The binder covers a surface of the DUF5659 domain-containing protein from Limosilactobacillus where a beta strand, a loop and a helix come together. Aromatic and aliphatic side chains lie between strand and helix, bordered by aspartates and arginines, and the strand's edge offers backbone hydrogen bonds.

Target sequence: MNTATLKALQNWLHGRGYILEQGDSQLILKYHGKERAVITSPDRYQVKDLDLDFNDWVEFNKCIRNIRHYLASND

Starting nanobody (VHH), numbered sequentially along the chain rather than by an antibody scheme: EVQLLESGGGLVQPGGSLRLSCAASGFTFSSYSMSWVRQAPGKGPEWVSGIFWKDGSTYYADSVKGRFTISRDNSKNTLYLQMNSLRAEDTAVYYCARDFGDSGGEFDLYRGQGTLVTVSS

Structure prediction before any mutation:
């Protein structure tokens, strides 16, 4: 995944049904119009109350991990 | 306050085995998914394995599949990582981490000091 640009990350996430919005000093991850997480640093994030089955949980964690890698690479 | 204490690391030869433990306190252990993350000297953190809170289903990074087994004992508030067929590239400080589960919240990586695994001849 291209960690050099936010657009490449957003496109990768969009292919998985996620929308990543850039806020002030944070990234907001949405799925079907609902905020699922707010990522503020490579090591810290907030997750909304979610009821995911195992497969969706695995996919969500991949998305979070790639967002965190982007932040670690660009800060 | 969430506390995670890793143990079980040490020096082992290639092909050897180690079992890591993570003692958890300060939260309802059974309500959260858990992960192992490792960090080799001079490198960024690498996610290793996770275990799902709801049914205990597990998943692994490709680099450790077939060699490592994550497990948990909710009655002891303890997470485990059984590491077999160890290789030099497994050398790292290993951390456990709390993932989201029954409810959301704020999550930090590296709540504990980690435990050092050194794989060397």
């Amino acid at each position: 995944m291209n960690t050099a640009t936010l657009k490449a990350l957003q496109n990768w996430l969009h292919g998985r049904g996620y929308i990543l919005e850039q806020g002030d000093s944070q990234l907001i991850l949405k799925y079907h119009g609902k905020e699922r997480a707010v990522i503020t640093s490579p090591d810290r994030y907030q997750v909304k109350d979610l009821d995911l089955d195992f497969n969706d949980w695995v996919e969500f964690n991949k998305c979070i991990r790639n967002i965190r890698h982007y932040l670690a690479s660009n800060d | 306050e969430v506390q995670l204490l890793e143990s079980g690391g040490g020096l082992v030869q290639p092909g050897g085995s180690l079992r890591l433990s993570c003692a958890a306190s300060g939260f309802t252990f059974s309500s959260y998914s858990m992960s192992w993350v490792r960090q080799a000297p001079g490198k960024g953190p690498e996610w290793v394995s996770g275990i799902f809170w709801k049914d205990g289903s597990t998943y692994y990074a490709d680099s450790v599949k077939g060699r490592f087994t994550i497990s948990r004992d909710n009655s002891k508030n303890t997470l485990y990582l059984q590491m077999n067929s160890l290789r030099a590239e497994d050398t790292a400080v290993y951390y456990c981490a709390r993932d989201f589960g029954d409810s959301g919240g704020e999550f930090d990586l590296y709540r504990g000091q980690g435990t050092l695994v050194t794989v060397s001849s």

All structures here are computed, and every effect on binding is a prediction rather than a measurement.

At the start, the binder's CDR2 rests on the target helix, with F52 and Y59 against target F54 and W57. CDR3 runs along the strand and sets F100 among target V47, L50, L52, W57 and F60. Each trial mutates the working design, meaning the best so far, and is compared with it.

Trial 1 combines S57->G, Y59->R and F107->A, and scores below the starting design. Binder S57 originally touches target F54, Y59 covers target F54, W57 and V58 while hydrogen bonding to N61, and F107 lies on target Y45 and V47. The variant has no reliable placement, possibly because it gives up aromatic packing on both helix and strand.

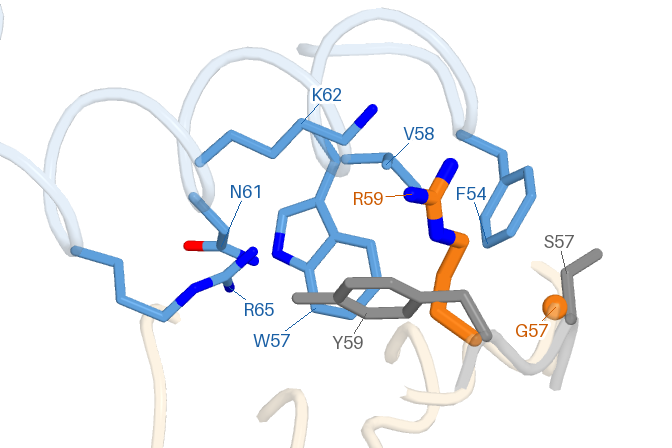
Y59->R and S57->G are laid onto the earlier pose near target F54, W57, V58 and N61, with old side chains gray, new ones orange and target residues blue. Each close-up shows one of several predicted models, with close polar atoms joined by dashes; the text follows the consensus of the predictions, so the two can differ.

With Y59->L and E106->A in trial 2, the modelled interface deteriorates. Leucine cannot make the tyrosine's hydrogen bond to target N61, and alanine cannot keep the glutamate's salt bridge to target R44. Either loss could matter, but the binding mode is too uncertain to tell.

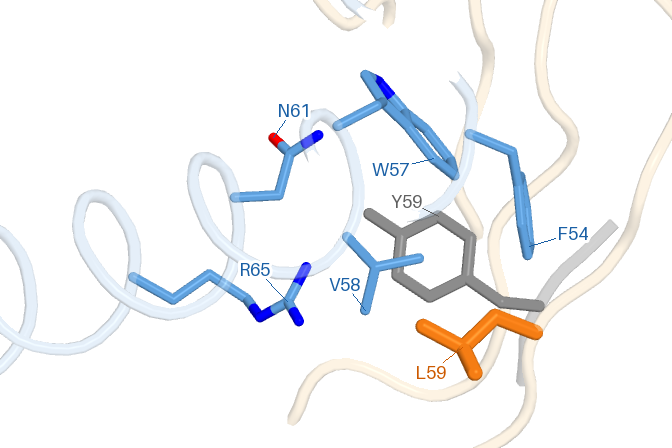
Y59->L is shown beside target F54, W57, V58 and N61.

Trial 3, F52->V with G101->A, is expected to reduce affinity. Binder F52 spans target D53, F54 and W57, whereas G101 only grazes target L50. No dependable pose emerges; valine may be too short to replace the ring, and alanine may restrict CDR3.

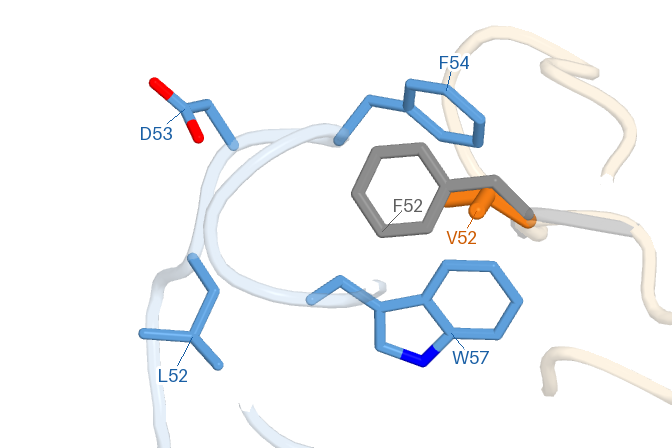
F52->V is overlaid on the earlier pose beside target D53, F54 and W57.

Trial 4 introduces T58->I, E106->W and F107->M, and is predicted to bind far more tightly. Binder E106 contacts target R44 and Q46; W106 gives up the salt bridge to R44 but spreads across target V38, T40, R44, Y45 and Q46. M107 keeps the backbone hydrogen bond and packing with target Y45 while leaving V47, and I58, like the threonine, hardly reaches target F54. Elsewhere, framework W47 gains contact with target W57, V58 and N61, and binder G105 loses its backbone bond to target V47.

The broad indole covering the strand is a plausible source of the gain, although the trial does not isolate it. All three mutations enter the working design.

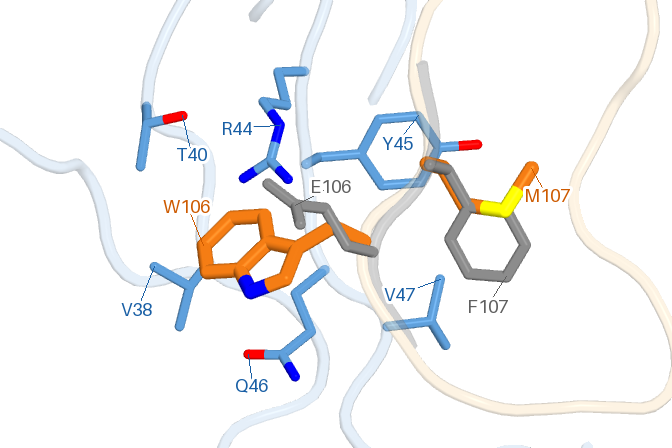
E106->W and F107->M appear against target V38, T40, R44, Y45, Q46 and V47.

In trial 5, F52->T and K54->I score far below the working design. They remove the ring lying on target F54 and W57, along with a lysine that now hydrogen bonds to the backbone of target L50 and L52. The variant cannot be placed reliably, which suggests that CDR2 needs at least some of these interactions.

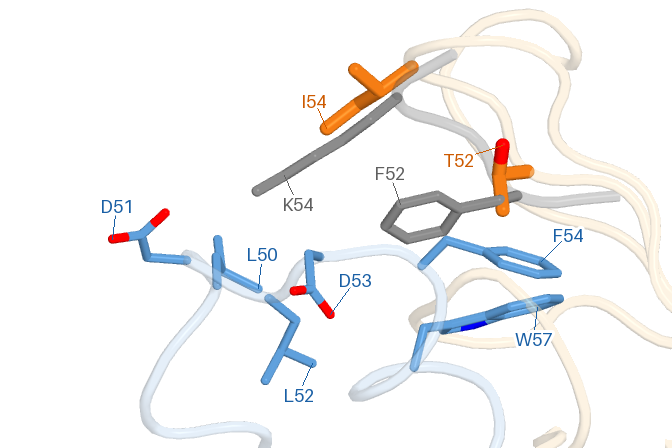
F52->T and K54->I are superimposed on the earlier pose near target L50, D51, L52, F54 and W57.

Trial 6 pairs F52->Y with L109->S, and the modelled interface improves. Binder Y52 keeps a ring on target F54 and W57, shifts its other packing from target D53 to L52, and hydrogen bonds to the L52 backbone. S109 retains the backbone bond and packing with target D43, and replaces leucine's packing against target R68 with a hydrogen bond.

Both new hydroxyls thus appear to find polar partners. Together they may outweigh the loss of binder K54's bonds to the target backbone and of F100's contact with target L52. Both mutations are carried forward.

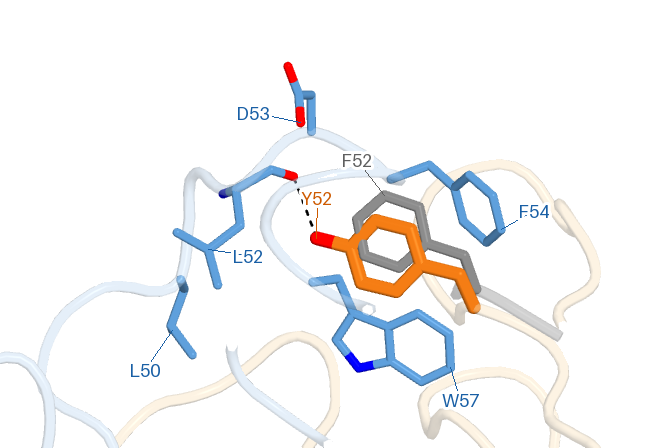
F52->Y is shown with target L52, D53, F54 and W57.

W53->L, S57->L and G101->V, in trial 7, are expected to reduce affinity sharply. Binder W53 and G101 only brush target L50, while S57 rests on target F54. Such modest contacts do not readily explain why the variant lacks a credible pose; altered loop shape is one possibility.

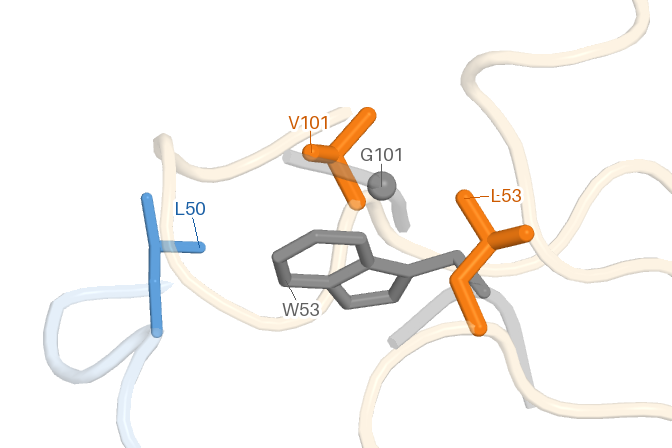
G101->V and W53->L are laid onto the earlier pose near target L50.

Trial 8 makes I51->L and S109->D, and is predicted to bind more weakly. Binder position 51 scarcely meets target W57 with either side chain. D109 keeps the backbone bond to target D43 and turns the hydrogen bond with target R68 into a salt bridge, but also brings its negative charge close to D43. That repulsion may cost more than the salt bridge returns.

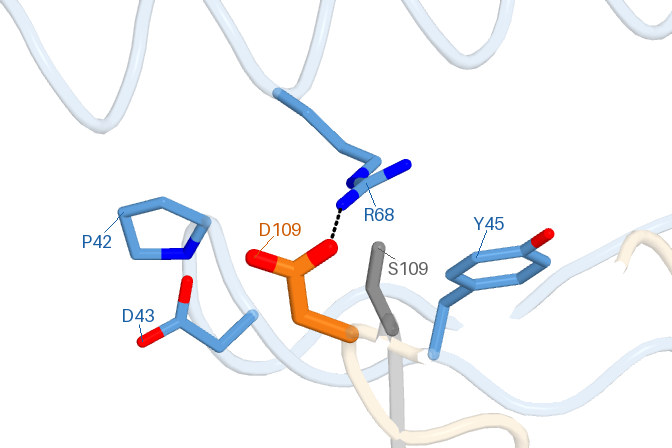
S109->D is drawn among target P42, D43, Y45 and R68.

For trial 9, Y52->F, G101->F and M107->F make the modelled interface deteriorate greatly. Binder position 52 loses the hydroxyl available to the backbone of target L52, and no trustworthy pose remains. Phenylalanines at 52 and 107 are both accommodated in the starting design, so suspicion falls on the bulky replacement for G101, without proof.

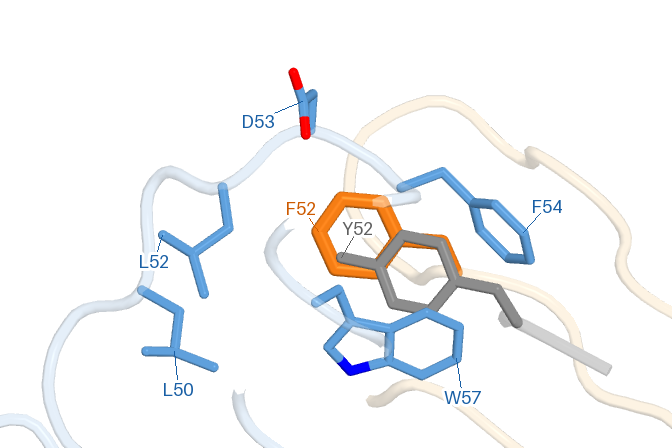
Y52->F appears beside target L50, L52, F54 and W57.

Trial 10, carrying W53->M and G104->R, scores below the working design. Both original residues are marginal neighbours of target L50. M53 has no lasting target contact, while R104 packs against target D49 and forms a salt bridge with it, and binder G105 regains its backbone bond to target V47. These apparent gains leave the decline unexplained.

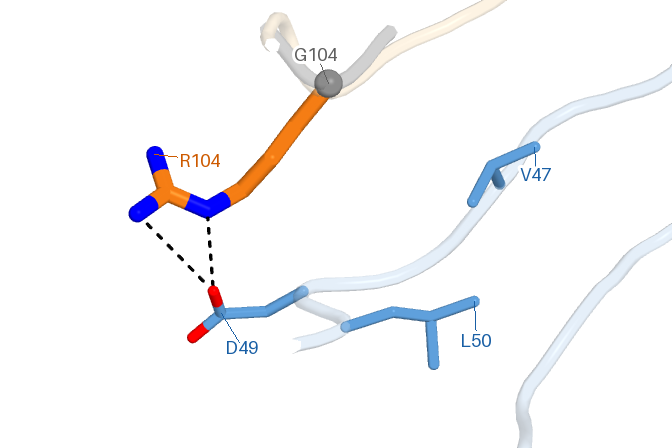
G104->R is shown near target V47, D49 and L50.

S33->E, W106->E and M107->F make up trial 11, which is predicted to bind far more weakly. The mutations put a charge where small binder S33 meets target W57, and remove the indole covering the strand from target V38 to Q46. The pose is unresolved. Since E106 and F107 merely restore starting residues, crowding or burial of E33 may add to the cost of those reversions.

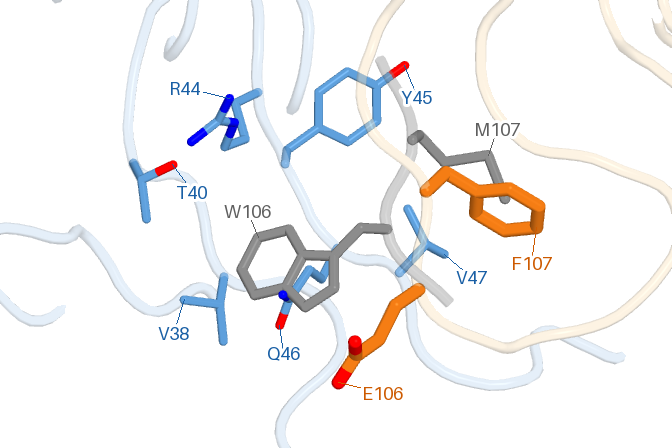
W106->E and M107->F are drawn with target V38, T40, R44, Y45 and Q46.

Trial 12 applies Y52->F and W106->D, and is expected to reduce affinity. Binder F52 still lies on target F54 and W57 but makes no hydrogen bond to target L52, with which binder K54 and F100 recover contact. D106 forms a salt bridge to target R44 and abandons the rest of the tryptophan's footprint. As in trial 4, broad coverage seems worth more here than charge pairing, though the missing hydroxyl may contribute.

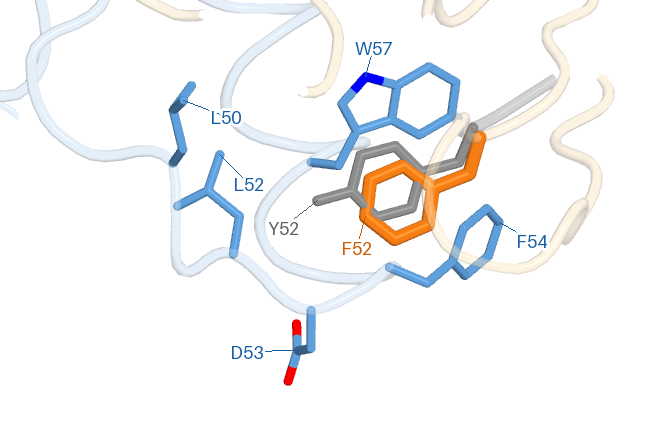
Y52->F is viewed against target L52, D53, F54 and W57.

In trial 13, S35->T, S103->R and D108->E score far below the working design. Binder T35 gains packing on target W57, R103 remains peripheral near target D49, and E108 preserves the salt bridge to target R44. Elsewhere, binder D99 loses its salt bridge to target R65, Y52 its packing on target L52, and W106 its contact with target V38. New hydrogen bonds join binder D99 to target W57 and G105 to target V47. The cost may lie in this wider rearrangement, since the mutated residues' own contacts look harmless.

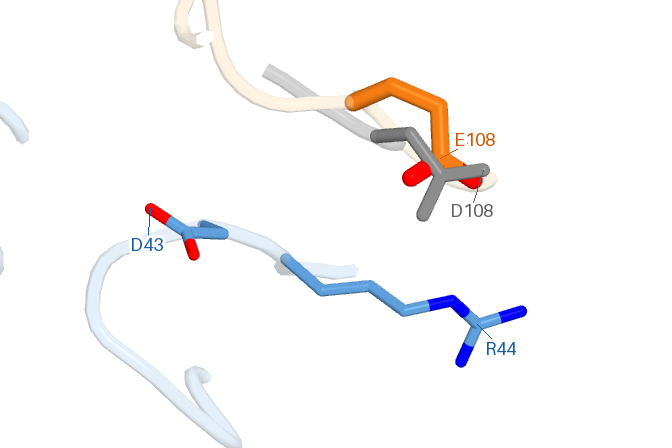
D108->E is shown beside target D43 and R44.

Trial 14 brings G50->K, D99->I and G101->D, and the modelled interface deteriorates severely. Binder D99 hydrogen bonds to target N61 and pairs with target R65, and isoleucine's side chain can do neither. The glycines, close to target W57 and L50 respectively, become charged residues beside hydrophobic groups. Any of these changes could account for the lack of a settled pose.

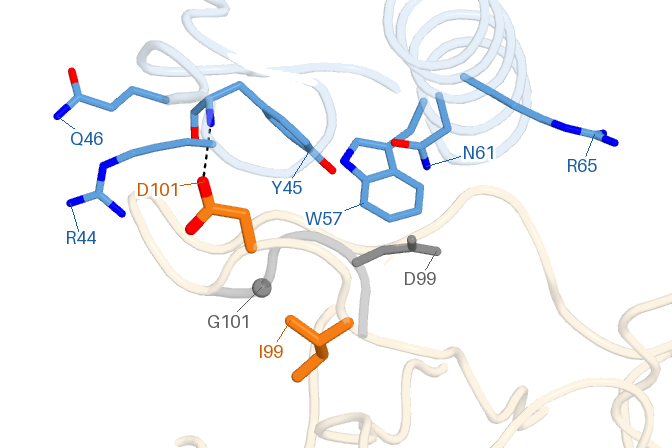
D99->I and G101->D appear with target R44, Y45, W57, N61 and R65.

With Y52->F and Y59->N, trial 15 is predicted to bind much more weakly. In the working design, binder Y59 lies across target F54, V58 and K62, a stretch that a short polar asparagine is unlikely to cover. The variant has no convincing placement. F52 retains a pose in trial 12, which points tentatively to position 59.

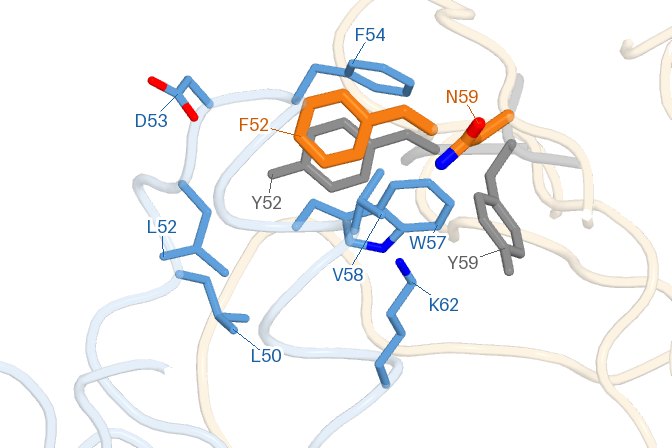
Y52->F and Y59->N are shown near target L52, F54, W57, V58 and K62.

Trial 16, D102->V plus S109->N, is expected to reduce affinity substantially. Binder position 102 goes from grazing target L50 to no consistent contact. N109 hardly reaches target D43, losing serine's backbone bond there and its hydrogen bond to target R68. Binder Y52, Y59 and W106 also shed some packing, despite new bonds from binder S35 to target R65 and G105 to target V47. Release of this end of CDR3 may loosen the whole fit.

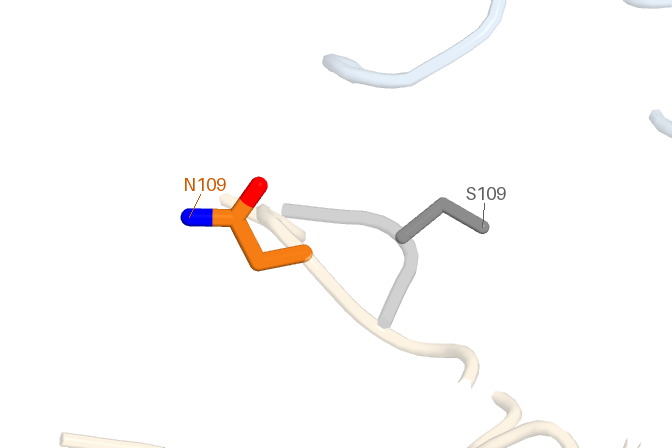
S109->N is shown with the old binder laid onto the new pose and no target residue near enough to draw.

Y59->L and F100->L, in trial 17, score far below the working design. Binder F100 sits among target V47, L50, W57 and F60, and Y59 covers the helix around target F54 and V58. Leucine remains hydrophobic but is smaller and has no flat face. No reliable pose results, suggesting that size or shape matters at one or both sites.

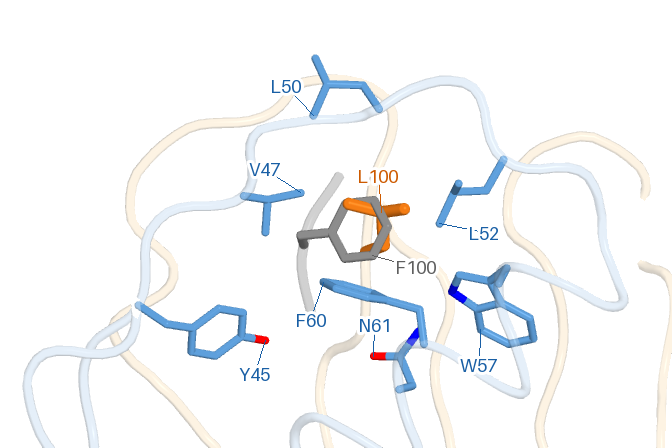
F100->L is drawn among target V47, L50, L52, W57 and F60.

Trial 18 combines S33->E, G101->L and W106->E, and the modelled interface deteriorates markedly. As in trial 11, a carboxylate replaces the serine beside target W57 and the strand loses its indole cover, this time with added bulk at the glycine near target L50. The placement is uncertain, and the effects cannot be separated.

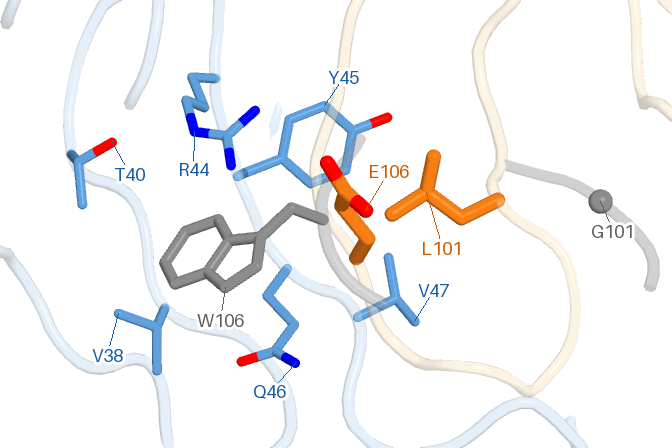
W106->E and G101->L are overlaid on the earlier pose with target V38, T40, R44, Y45 and Q46.

In trial 19, Y52->N and Y59->V give a design predicted to bind far more weakly. Both binder tyrosines normally touch target F54 and together extend from target L52 to K62. Their shorter replacements probably cannot cover that surface, consistent with the absence of a well-defined pose.

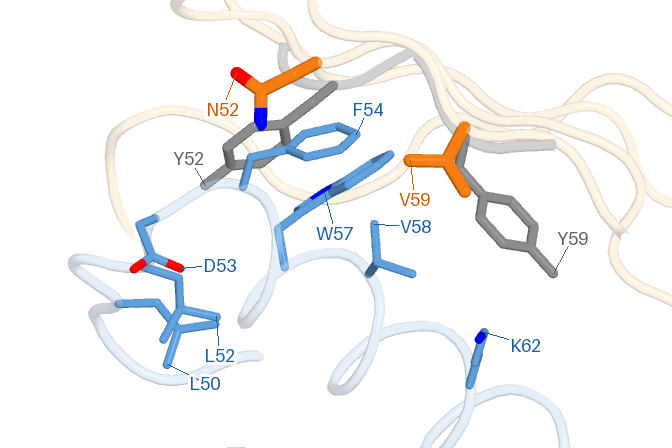
Y59->V and Y52->N are laid onto the earlier pose near target L52, F54, W57, V58 and K62.

The best design overall is the one from trial 6, carrying F52->Y, T58->I, E106->W, F107->M and L109->S. It scores far above the start, and its interface is predicted with moderate confidence.

Final sequence: EVQLLESGGGLVQPGGSLRLSCAASGFTFSSYSMSWVRQAPGKGPEWVSGIYWKDGSIYYADSVKGRFTISRDNSKNTLYLQMNSLRAEDTAVYYCARDFGDSGGWMDSYRGQGTLVTVSS

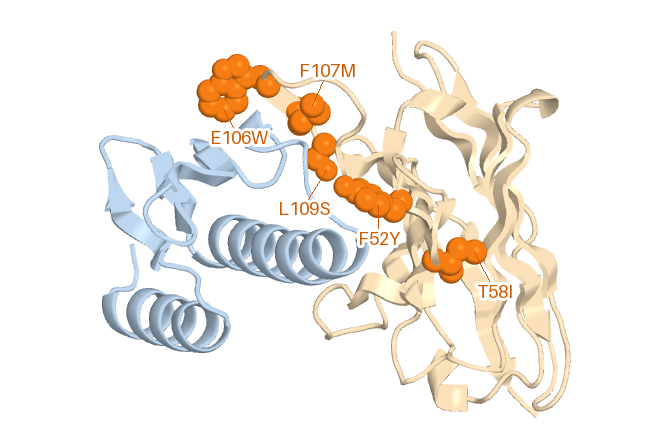
The whole final complex shows the target in pale blue and the binder in pale orange, with side chains that differ from the start as orange spheres.

The predictions favor a binder that covers both helix and strand with aromatic side chains, although every trial changes several residues, so preferences at single positions remain inferences. On the helix side, they favor tyrosines at binder positions 52 and 59 around target F54, with Y52 also bonding to the backbone of target L52. Binder F100 occupies the hydrophobic patch by target W57 and F60, and framework W47 adds packing along the helix. On the strand side, they favor a broad tryptophan at binder position 106, with backbone pairing from 107 and 109 to target Y45 and D43.

Among polar contacts, the favored design has a small, neutral serine at 109 between target D43 and R68, and keeps binder D99 and D108 paired with target R65 and R44. The predictions argue against non-aromatic residues at binder positions 52, 59 and 100, and against acids at 33, 106 and 109. They also favor leaving binder G101 alone: it makes little contact, yet every variant that replaces it lacks a reliable pose. A new salt bridge is no assurance of better predicted affinity on this surface, especially when it sacrifices packing or sits beside a like charge.